# Designing a minibinder for a Burkholderiales DUF411 domain-containing protein

Target sequence: MLRVGRAMAAGGVAWGLGAWPGWVGAQQRPQVEIWKGPSCECCHDWMAHLRRHGLDIGPVHDEGNTEARQRLGIPLRLGSCHTGWVMGYALEGHVPAEDVWRLLRERPDAAGLAVPGMPVGSPGMDGAAYQGRRDPFAVLLVDRQGRTRVWRQVG

Starting binder: MEEEIVFTVPDEEVADRIMNGFYELSYRYTRRSPRFRVYSSITIEEREDGFVVRIKFKVDPGDDADEEEARKLLEEMVEKMREIIREALGQ

A model of the two together, with the target as the first chain:
Amino acid sequence: MLRVGRAMAAGGVAWGLGAWPGWVGAQQRPQVEIWKGPSCECCHDWMAHLRRHGLDIGPVHDEGNTEARQRLGIPLRLGSCHTGWVMGYALEGHVPAEDVWRLLRERPDAAGLAVPGMPVGSPGMDGAAYQGRRDPFAVLLVDRQGRTRVWRQVG
Amino acid sequence: MEEEIVFTVPDEEVADRIMNGFYELSYRYTRRSPRFRVYSSITIEEREDGFVVRIKFKVDPGDDADEEEARKLLEEMVEKMREIIREALGQ
Repeated sequence: MLRVGRAMAAGGVAWGLGAWPGWVGAQQRPQVEIWKGPSCECCHDWMAHLRRHGLDIGPVHDEGNTEARQRLGIPLRLGSCHTGWVMGYALEGHVPAEDVWRLLRERPDAAGLAVPGMPVGSPGMDGAAYQGRRDPFAVLLVDRQGRTRVWRQVG
Repeated sequence: MEEEIVFTVPDEEVADRIMNGFYELSYRYTRRSPRFRVYSSITIEEREDGFVVRIKFKVDPGDDADEEEARKLLEEMVEKMREIIREALGQ
């Protein structure tokens, strides 16, 4: 008597109410769109860092990052050699993946994150070529008016 | 051994070109040899009539390089940076 009803339970997937791929998104990695110069080698190392930490790389534009930085709300004084975009946030420079994940988790009302310059020891500016040297740097939260506060101090 | 270049440029696009040239140059030289410790920085400060750009290079000899070699590397970096600046200014 009851067995039939169970099959129907429509457990159907409850039925799959829009159970289309969206909810399997636990396997979807956030995609970071990139703007960089055509010969930016440290940008490649940063992208590799993001991939190792569960972020995918989306479209890569290699004709410079000047226009993207301005359009995405990062002031020039905070600039670096590349600009990223992920889920509504700008990422300027060598932002550590852990800070990107925190950003995506906390979803502050902001333009994004910046690591100005290319600090030695930041992701993409590290490894054997630097012989263990790590300079302190800050990850900055950039508000929509371009003002900053320290998101995390590294070192 | 260190050198500093300070100048003003008229607009953001020129400052940005200089900044990107600086990053490309700095990346190349910072990785060039474990025999040297290369430091570089750039700051850009907006003023009412332009942008003040401050670039600093420092090269220290490592364990098995001497000061003469470090000085020559620093001089090379400074000269290449001045070329980048001239190009960005259309000179």

All structures and outcomes here are model predictions, untested by experiment.

## Along the binder's first helix

Step 1 changes alanine 15 to arginine and tyrosine 27 to tryptophan. Ala15 grazes the target's Leu76, while Tyr27 rests against target Glu41, Cys42 and Met125 and hydrogen-bonds to Asp45. How would you characterise the effect on binding?

Result: Very unfavourable; predicted binding suffers badly. No reliable bound arrangement emerges, so although either larger side chain might crowd the interface, the cause is unclear.

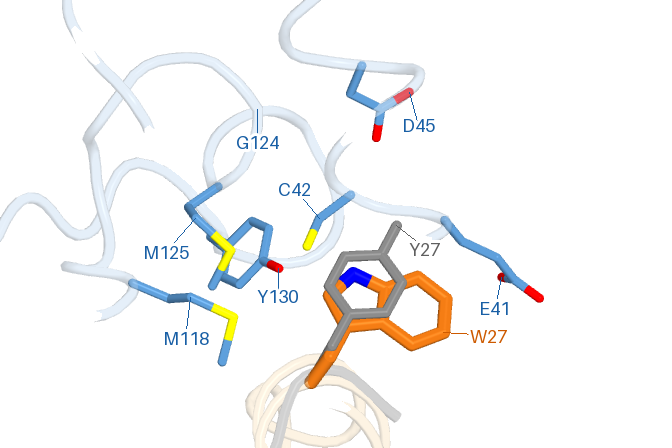
Tyrosine 27 to tryptophan near target Glu41, Cys42 and Met125, with the old side chain gray, the new one orange and target residues blue. Throughout, dashed lines are the polar contacts of just the one model drawn; the text follows the consensus of the predictions, so the two can differ.

Step 2 changes alanine 15 to tryptophan, tyrosine 27 to arginine, proline 34 to threonine and valine 38 to tyrosine. Pro34 brushes target Gln131, and Val38 makes a backbone hydrogen bond with target Arg133. Does this render the binder less effective?

Result: Yes, it is predicted to be less effective. The binder docks differently: Trp15 meets Leu76, but Arg27 retains only Glu41 and the Arg133 bond disappears, losses that may explain the decline.

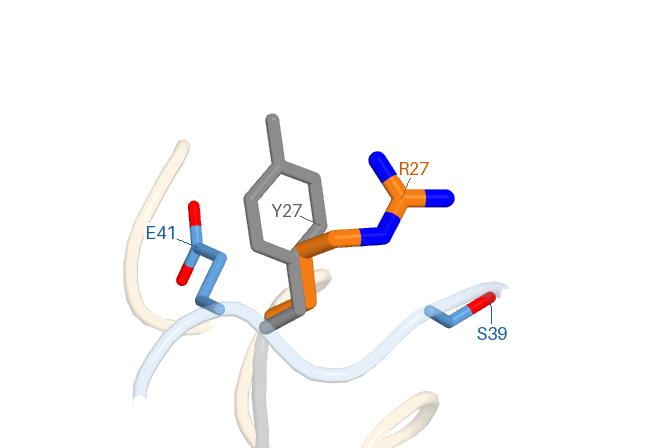
Tyrosine 27 to arginine near target Ser39 and Glu41, with the old binder laid onto the new pose.

Step 3 changes serine 26 to aspartate and arginine 31 to lysine. Ser26 skims target Met118, and Arg31 lies against target Ala129 and Tyr130. What does this do to binding?

Result: Nothing notable; predicted binding holds steady. Asp26 leans on Met118 while Lys31 lets go of Tyr130, perhaps an even trade. The parent sequence is still the starting design.

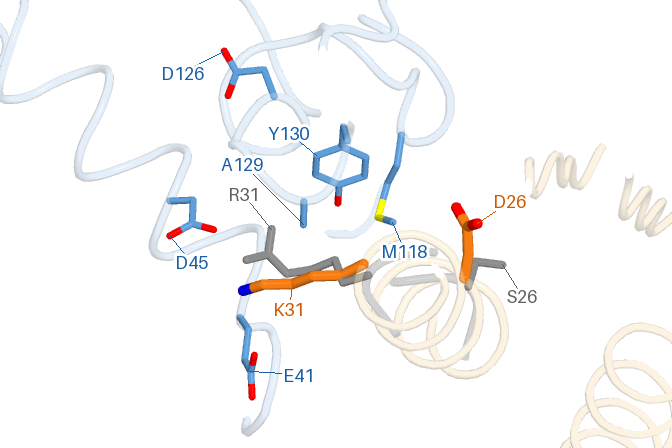
Arginine 31 to lysine and serine 26 to aspartate, with target Met118, Ala129 and Tyr130.

Step 4 changes glutamate 12 to aspartate, aspartate 16 to glutamate, tyrosine 23 to lysine and phenylalanine 51 to leucine. Glu12 and Phe51 touch target Leu76, and Asp16 bonds with target Thr66 and Arg69. Tyr23 covers target Ser80, Cys81 and Met118 and hydrogen-bonds to the backbone of Gly79 and Gly117. What's the verdict?

Result: Unfavourable, with much weaker predicted binding. Asp12 and Leu51 withdraw from Leu76, and Glu16 keeps the Arg69 salt bridge but loses the Thr66 hydrogen bond. Lys23 reaches only Ser80 and Cys81. Thinner packing across the site is a likely cause.

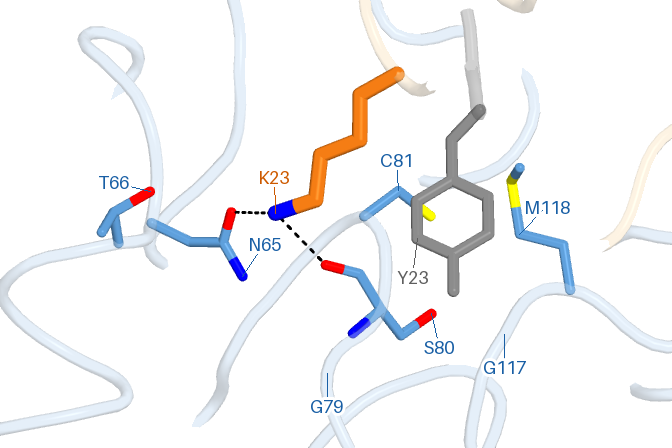
Tyrosine 23 to lysine, with target Gly79, Ser80, Cys81, Gly117 and Met118.

## The two ends of the helical contact

Step 5 changes glutamate 12 to tyrosine and glutamate 24 to lysine. Glu12 sits against target Leu76, and Glu24 just reaches target Ser39. How would you describe the effect?

Result: Favourable; predicted binding improves, and this becomes the parent sequence. Tyr12 spreads over target Thr66, Gln70 and Leu76 and hydrogen-bonds to Arg69, as a broad ring with a polar tip can. Lys24 makes no lasting contact, but a contribution from it cannot be excluded.

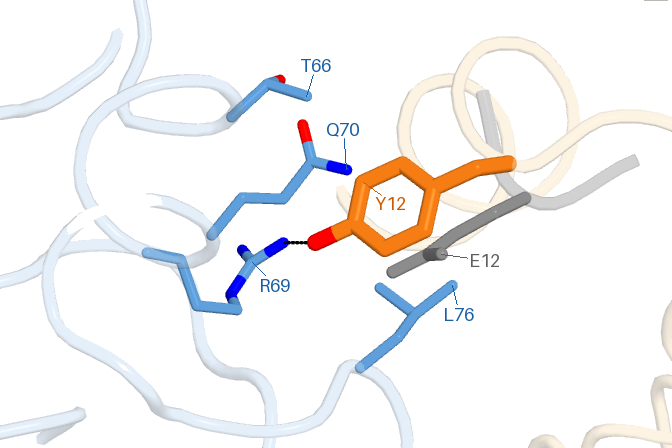
Glutamate 12 to tyrosine, with target Thr66, Arg69, Gln70 and Leu76.

Step 6 changes arginine 31 to valine and isoleucine 44 to tryptophan. Arg31 touches target Ala129 and Tyr130, and Ile44 touches target Leu76. Is the binder less effective afterwards?

Result: Yes, less effective in the prediction. Val31 keeps only Tyr130. Trp44 still meets Leu76, but binder Tyr12 leaves it, and both Tyr12 and Asp16 lose their bonds to target Arg69. The bulky tryptophan may be displacing this end of the helix.

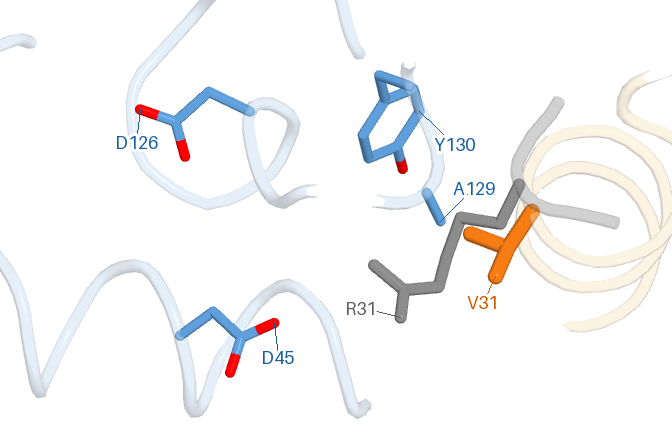
Arginine 31 to valine, near target Ala129 and Tyr130.

Step 7 changes tyrosine 12 back to glutamate and asparagine 20 to glutamine. Tyr12 spans target Thr66, Arg69, Gln70 and Leu76, while Asn20 lightly touches target Asn65, Ser80 and Cys81. What happens to binding?

Result: Predicted binding stays about level, and the parent sequence keeps Tyr12. Glu12 forms a salt bridge with Arg69 and a hydrogen bond with Gln70, and Gln20 bonds to the Ser80 backbone. These polar links may make up for the missing ring.

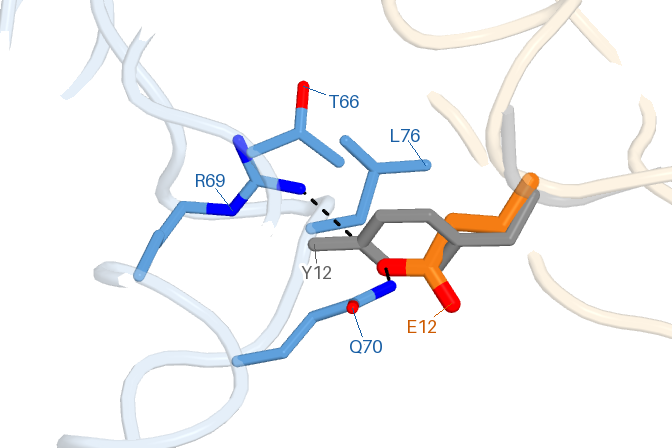
Tyrosine 12 to glutamate, with target Thr66, Arg69, Gln70 and Leu76.

Step 8 changes tyrosine 27 to arginine and proline 34 to alanine. Tyr27 lies on target Glu41, Cys42 and Met125, and Pro34 grazes target Gln131. What's the binding verdict?

Result: Unfavourable, with weaker predicted binding. Arg27 touches Cys42 and target Met118 but leaves Glu41 and Met125, and Ala34 has no stable partner. A new salt bridge from binder Arg31 to Glu41 apparently cannot compensate.

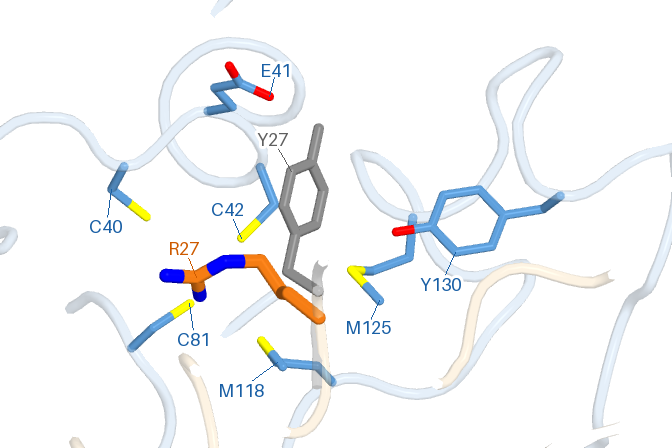
Tyrosine 27 to arginine, with target Glu41, Cys42, Met118 and Met125.

## The central patch, loop and strands

Step 9 changes tyrosine 23 to methionine, proline 34 to lysine, valine 38 to isoleucine and tyrosine 39 to aspartate. Tyr23 occupies the target patch around Cys81 and Met118, Pro34 brushes target Gln131, and Val38 and Tyr39 meet target Arg133. How would you characterise the effect?

Result: Favourable; modelled binding improves, and the parent sequence takes all four mutations. Met23 covers much the same patch without tyrosine's hydrogen bonds, suggesting they are dispensable. Lys34 settles against Gln131, and Ile38 preserves the backbone bond. Asp39 forms a salt bridge with Arg133, despite the like charge of target Asp135 nearby. No single mutation can be credited.

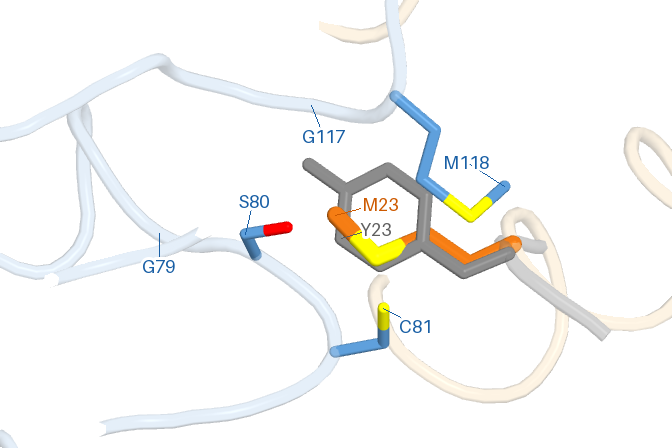
Tyrosine 23 to methionine, with target Ser80, Cys81, Gly117 and Met118.

Step 10 changes phenylalanine 22 to histidine in the first helix and leucine 73 to isoleucine in the second. Neither original residue consistently touches the target. Does this make the binder less effective?

Result: No, it is predicted to be more effective, and becomes the parent sequence. The new residues also stay off the target. Binder Arg31 regains a contact with target Ala129 lost in step 9, but the contacts do not really explain the gain.

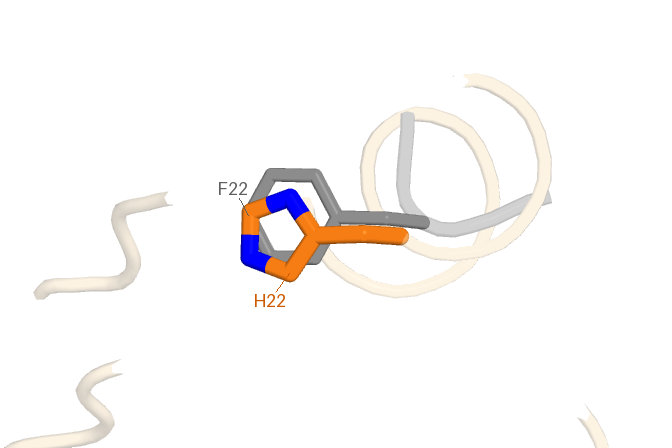
Phenylalanine 22 to histidine, with no target residue close enough to draw.

Step 11 changes lysine 34 to leucine, aspartate 39 to glutamate, isoleucine 44 to valine and phenylalanine 51 to histidine. Lys34 touches target Gln131, Asp39 pairs with target Arg133, and Ile44 and Phe51 press on target Leu76. What does this do to binding?

Result: It sharply weakens predicted binding. Leu34 and Val44 keep their partners, but Glu39 loses the salt bridge despite having the same charge, and the more polar His51 only skims Leu76. Either loss could be responsible.

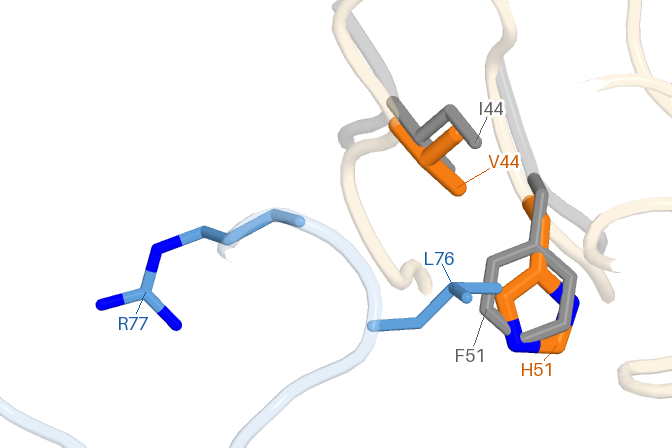
Isoleucine 44 to valine and phenylalanine 51 to histidine, with target Leu76 and Arg77.

## The helix face and its surroundings

Step 12 changes tyrosine 12 to methionine and tyrosine 27 to leucine. Tyr12 lies across the target surface around Arg69 and Leu76. Tyr27 now hydrogen-bonds to target Glu41 while touching Cys42 and Met125. What's the verdict?

Result: Unfavourable, with far weaker predicted binding. Met12 makes only glancing contact, and Leu27 holds only Met125. Neither can replace tyrosine's hydrogen bond, which probably matters on these partly polar surfaces.

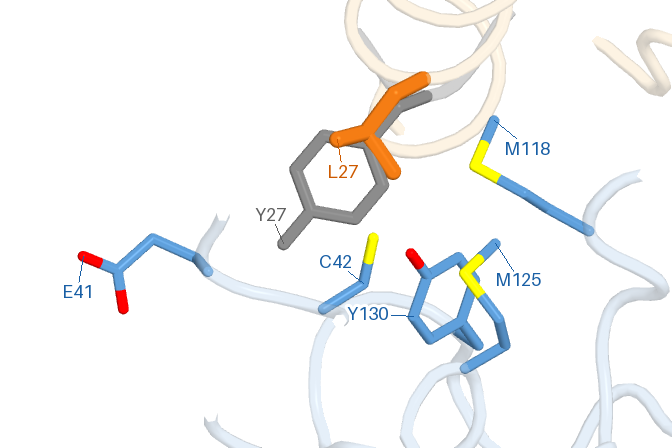
Tyrosine 27 to leucine, with target Glu41, Cys42 and Met125.

Step 13 changes aspartate 16 to leucine and methionine 23 to asparagine. Asp16 bonds with target Thr66 and Arg69, and Met23 rests on target Ser80, Cys81 and Met118. How would you describe the effect?

Result: Very unfavourable; predicted binding suffers heavily, and the model cannot place the binder with confidence. Plausibly, leucine leaves Arg69 without its charged partner, while the short, polar asparagine underfills the central patch.

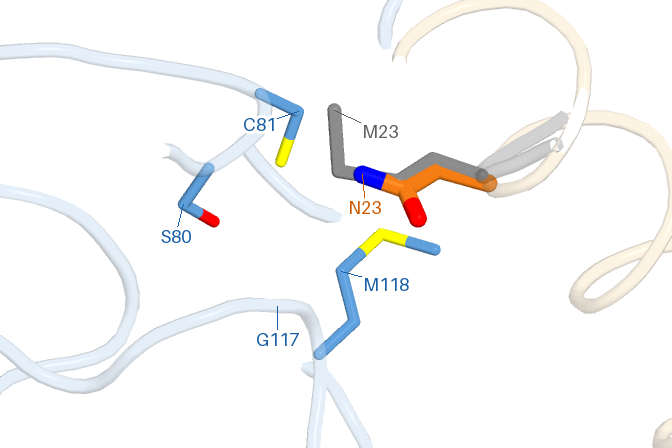
Methionine 23 to asparagine near target Cys81 and Met118, with the variant laid onto the earlier design's pose.

Step 14 changes valine 52 to leucine in the third strand and alanine 88 to lysine in the second helix. Both lack lasting target contacts. Is the binder rendered less effective?

Result: No, it is predicted to be about equally effective. The replacements also stay clear of the target, which likely explains the tolerance. The parent sequence is unchanged.

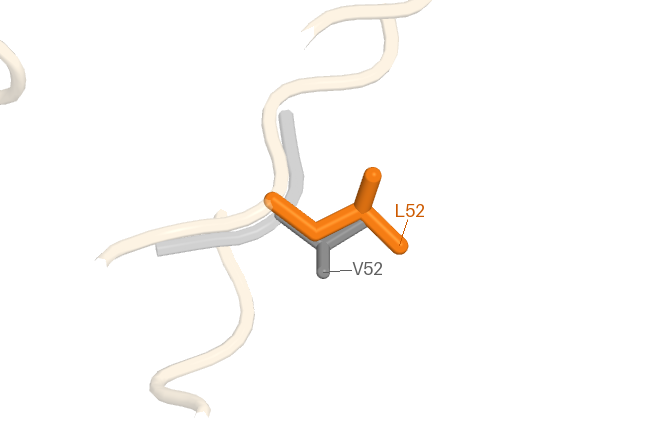
Valine 52 to leucine, with no target residue near enough to show.

Step 15 changes tyrosine 27 to lysine and isoleucine 38 to glutamine. Tyr27 engages target Glu41, Cys42 and Met125, and Ile38 makes the backbone bond to target Arg133. What does this do to binding?

Result: It weakens predicted binding. Lys27 lies along target Met118 and Met125, away from Glu41 and Cys42, and Gln38 loses the backbone bond. Glutamine favours strand geometry less than isoleucine does, which may contribute.

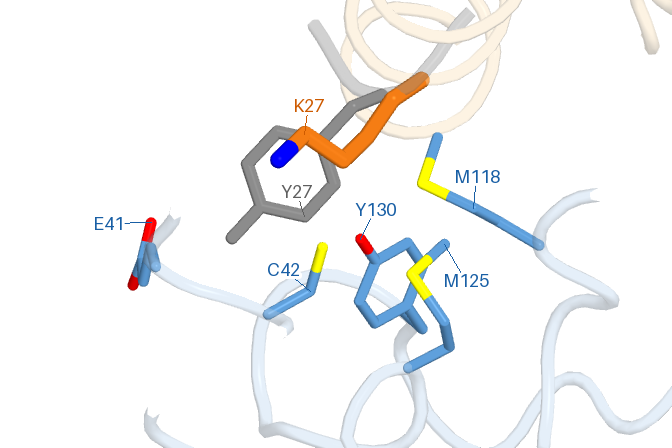
Tyrosine 27 to lysine, with target Glu41, Cys42, Met118 and Met125.

Step 16 changes glutamate 13 to lysine and asparagine 20 to glutamine. Neither has a steady target partner in the parent sequence. What's the binding verdict?

Result: Indifferent, with no real predicted change, so neither mutation is kept. Lys13 grazes target Thr66, and Gln20 hydrogen-bonds to target Asn65 and the Ser80 backbone. Such bonds may do little more than replace those made with water.

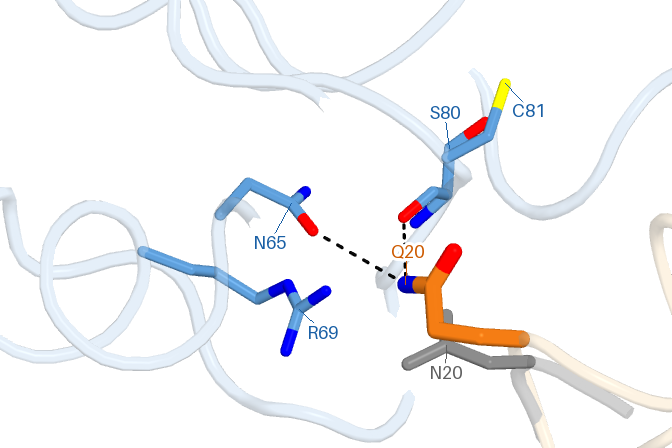
Asparagine 20 to glutamine, near target Asn65 and Ser80.

## What this target wants

The best design comes from step 10 and carries the mutations of steps 5, 9 and 10. It has a confidently modelled interface and is predicted to bind far better than the start.

Final binder: MEEEIVFTVPDYEVADRIMNGHMKLSYRYTRRSKRFRIDSSITIEEREDGFVVRIKFKVDPGDDADEEEARKILEEMVEKMREIIREALGQ

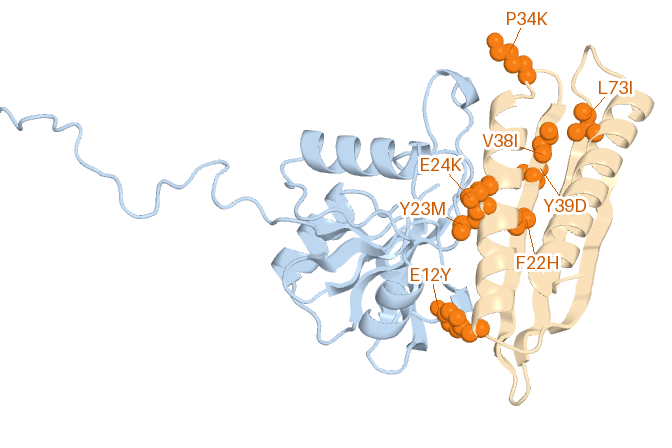
The whole final complex, with the target pale blue, the binder pale orange and side chains that differ from the start as orange spheres.

Because every step combines mutations, single-position preferences are inferences. Along the binder's first helix, the predictions favour tyrosine or glutamate at 12 and aspartate at 16, both able to bond with target Arg69. Position 23 suits a large, uncharged side chain, methionine or tyrosine, over target Cys81 and Met118. Position 27 favours tyrosine against target Glu41, Cys42 and Met125: every variant replacing it fares worse. Arg31 covers target Ala129 and Tyr130, and lysine appears tolerable there.

The predictions also favour hydrophobic Met19, Ile44 and Phe51 around target Leu76. Target Arg133 is best served by valine or isoleucine at binder position 38, keeping the backbone bond, beside aspartate at 39.

They argue against lysine or asparagine at 23, leucine at 16, tryptophan at 44, smaller residues at 51, and lengthening either Asp16 or Asp39 to glutamate.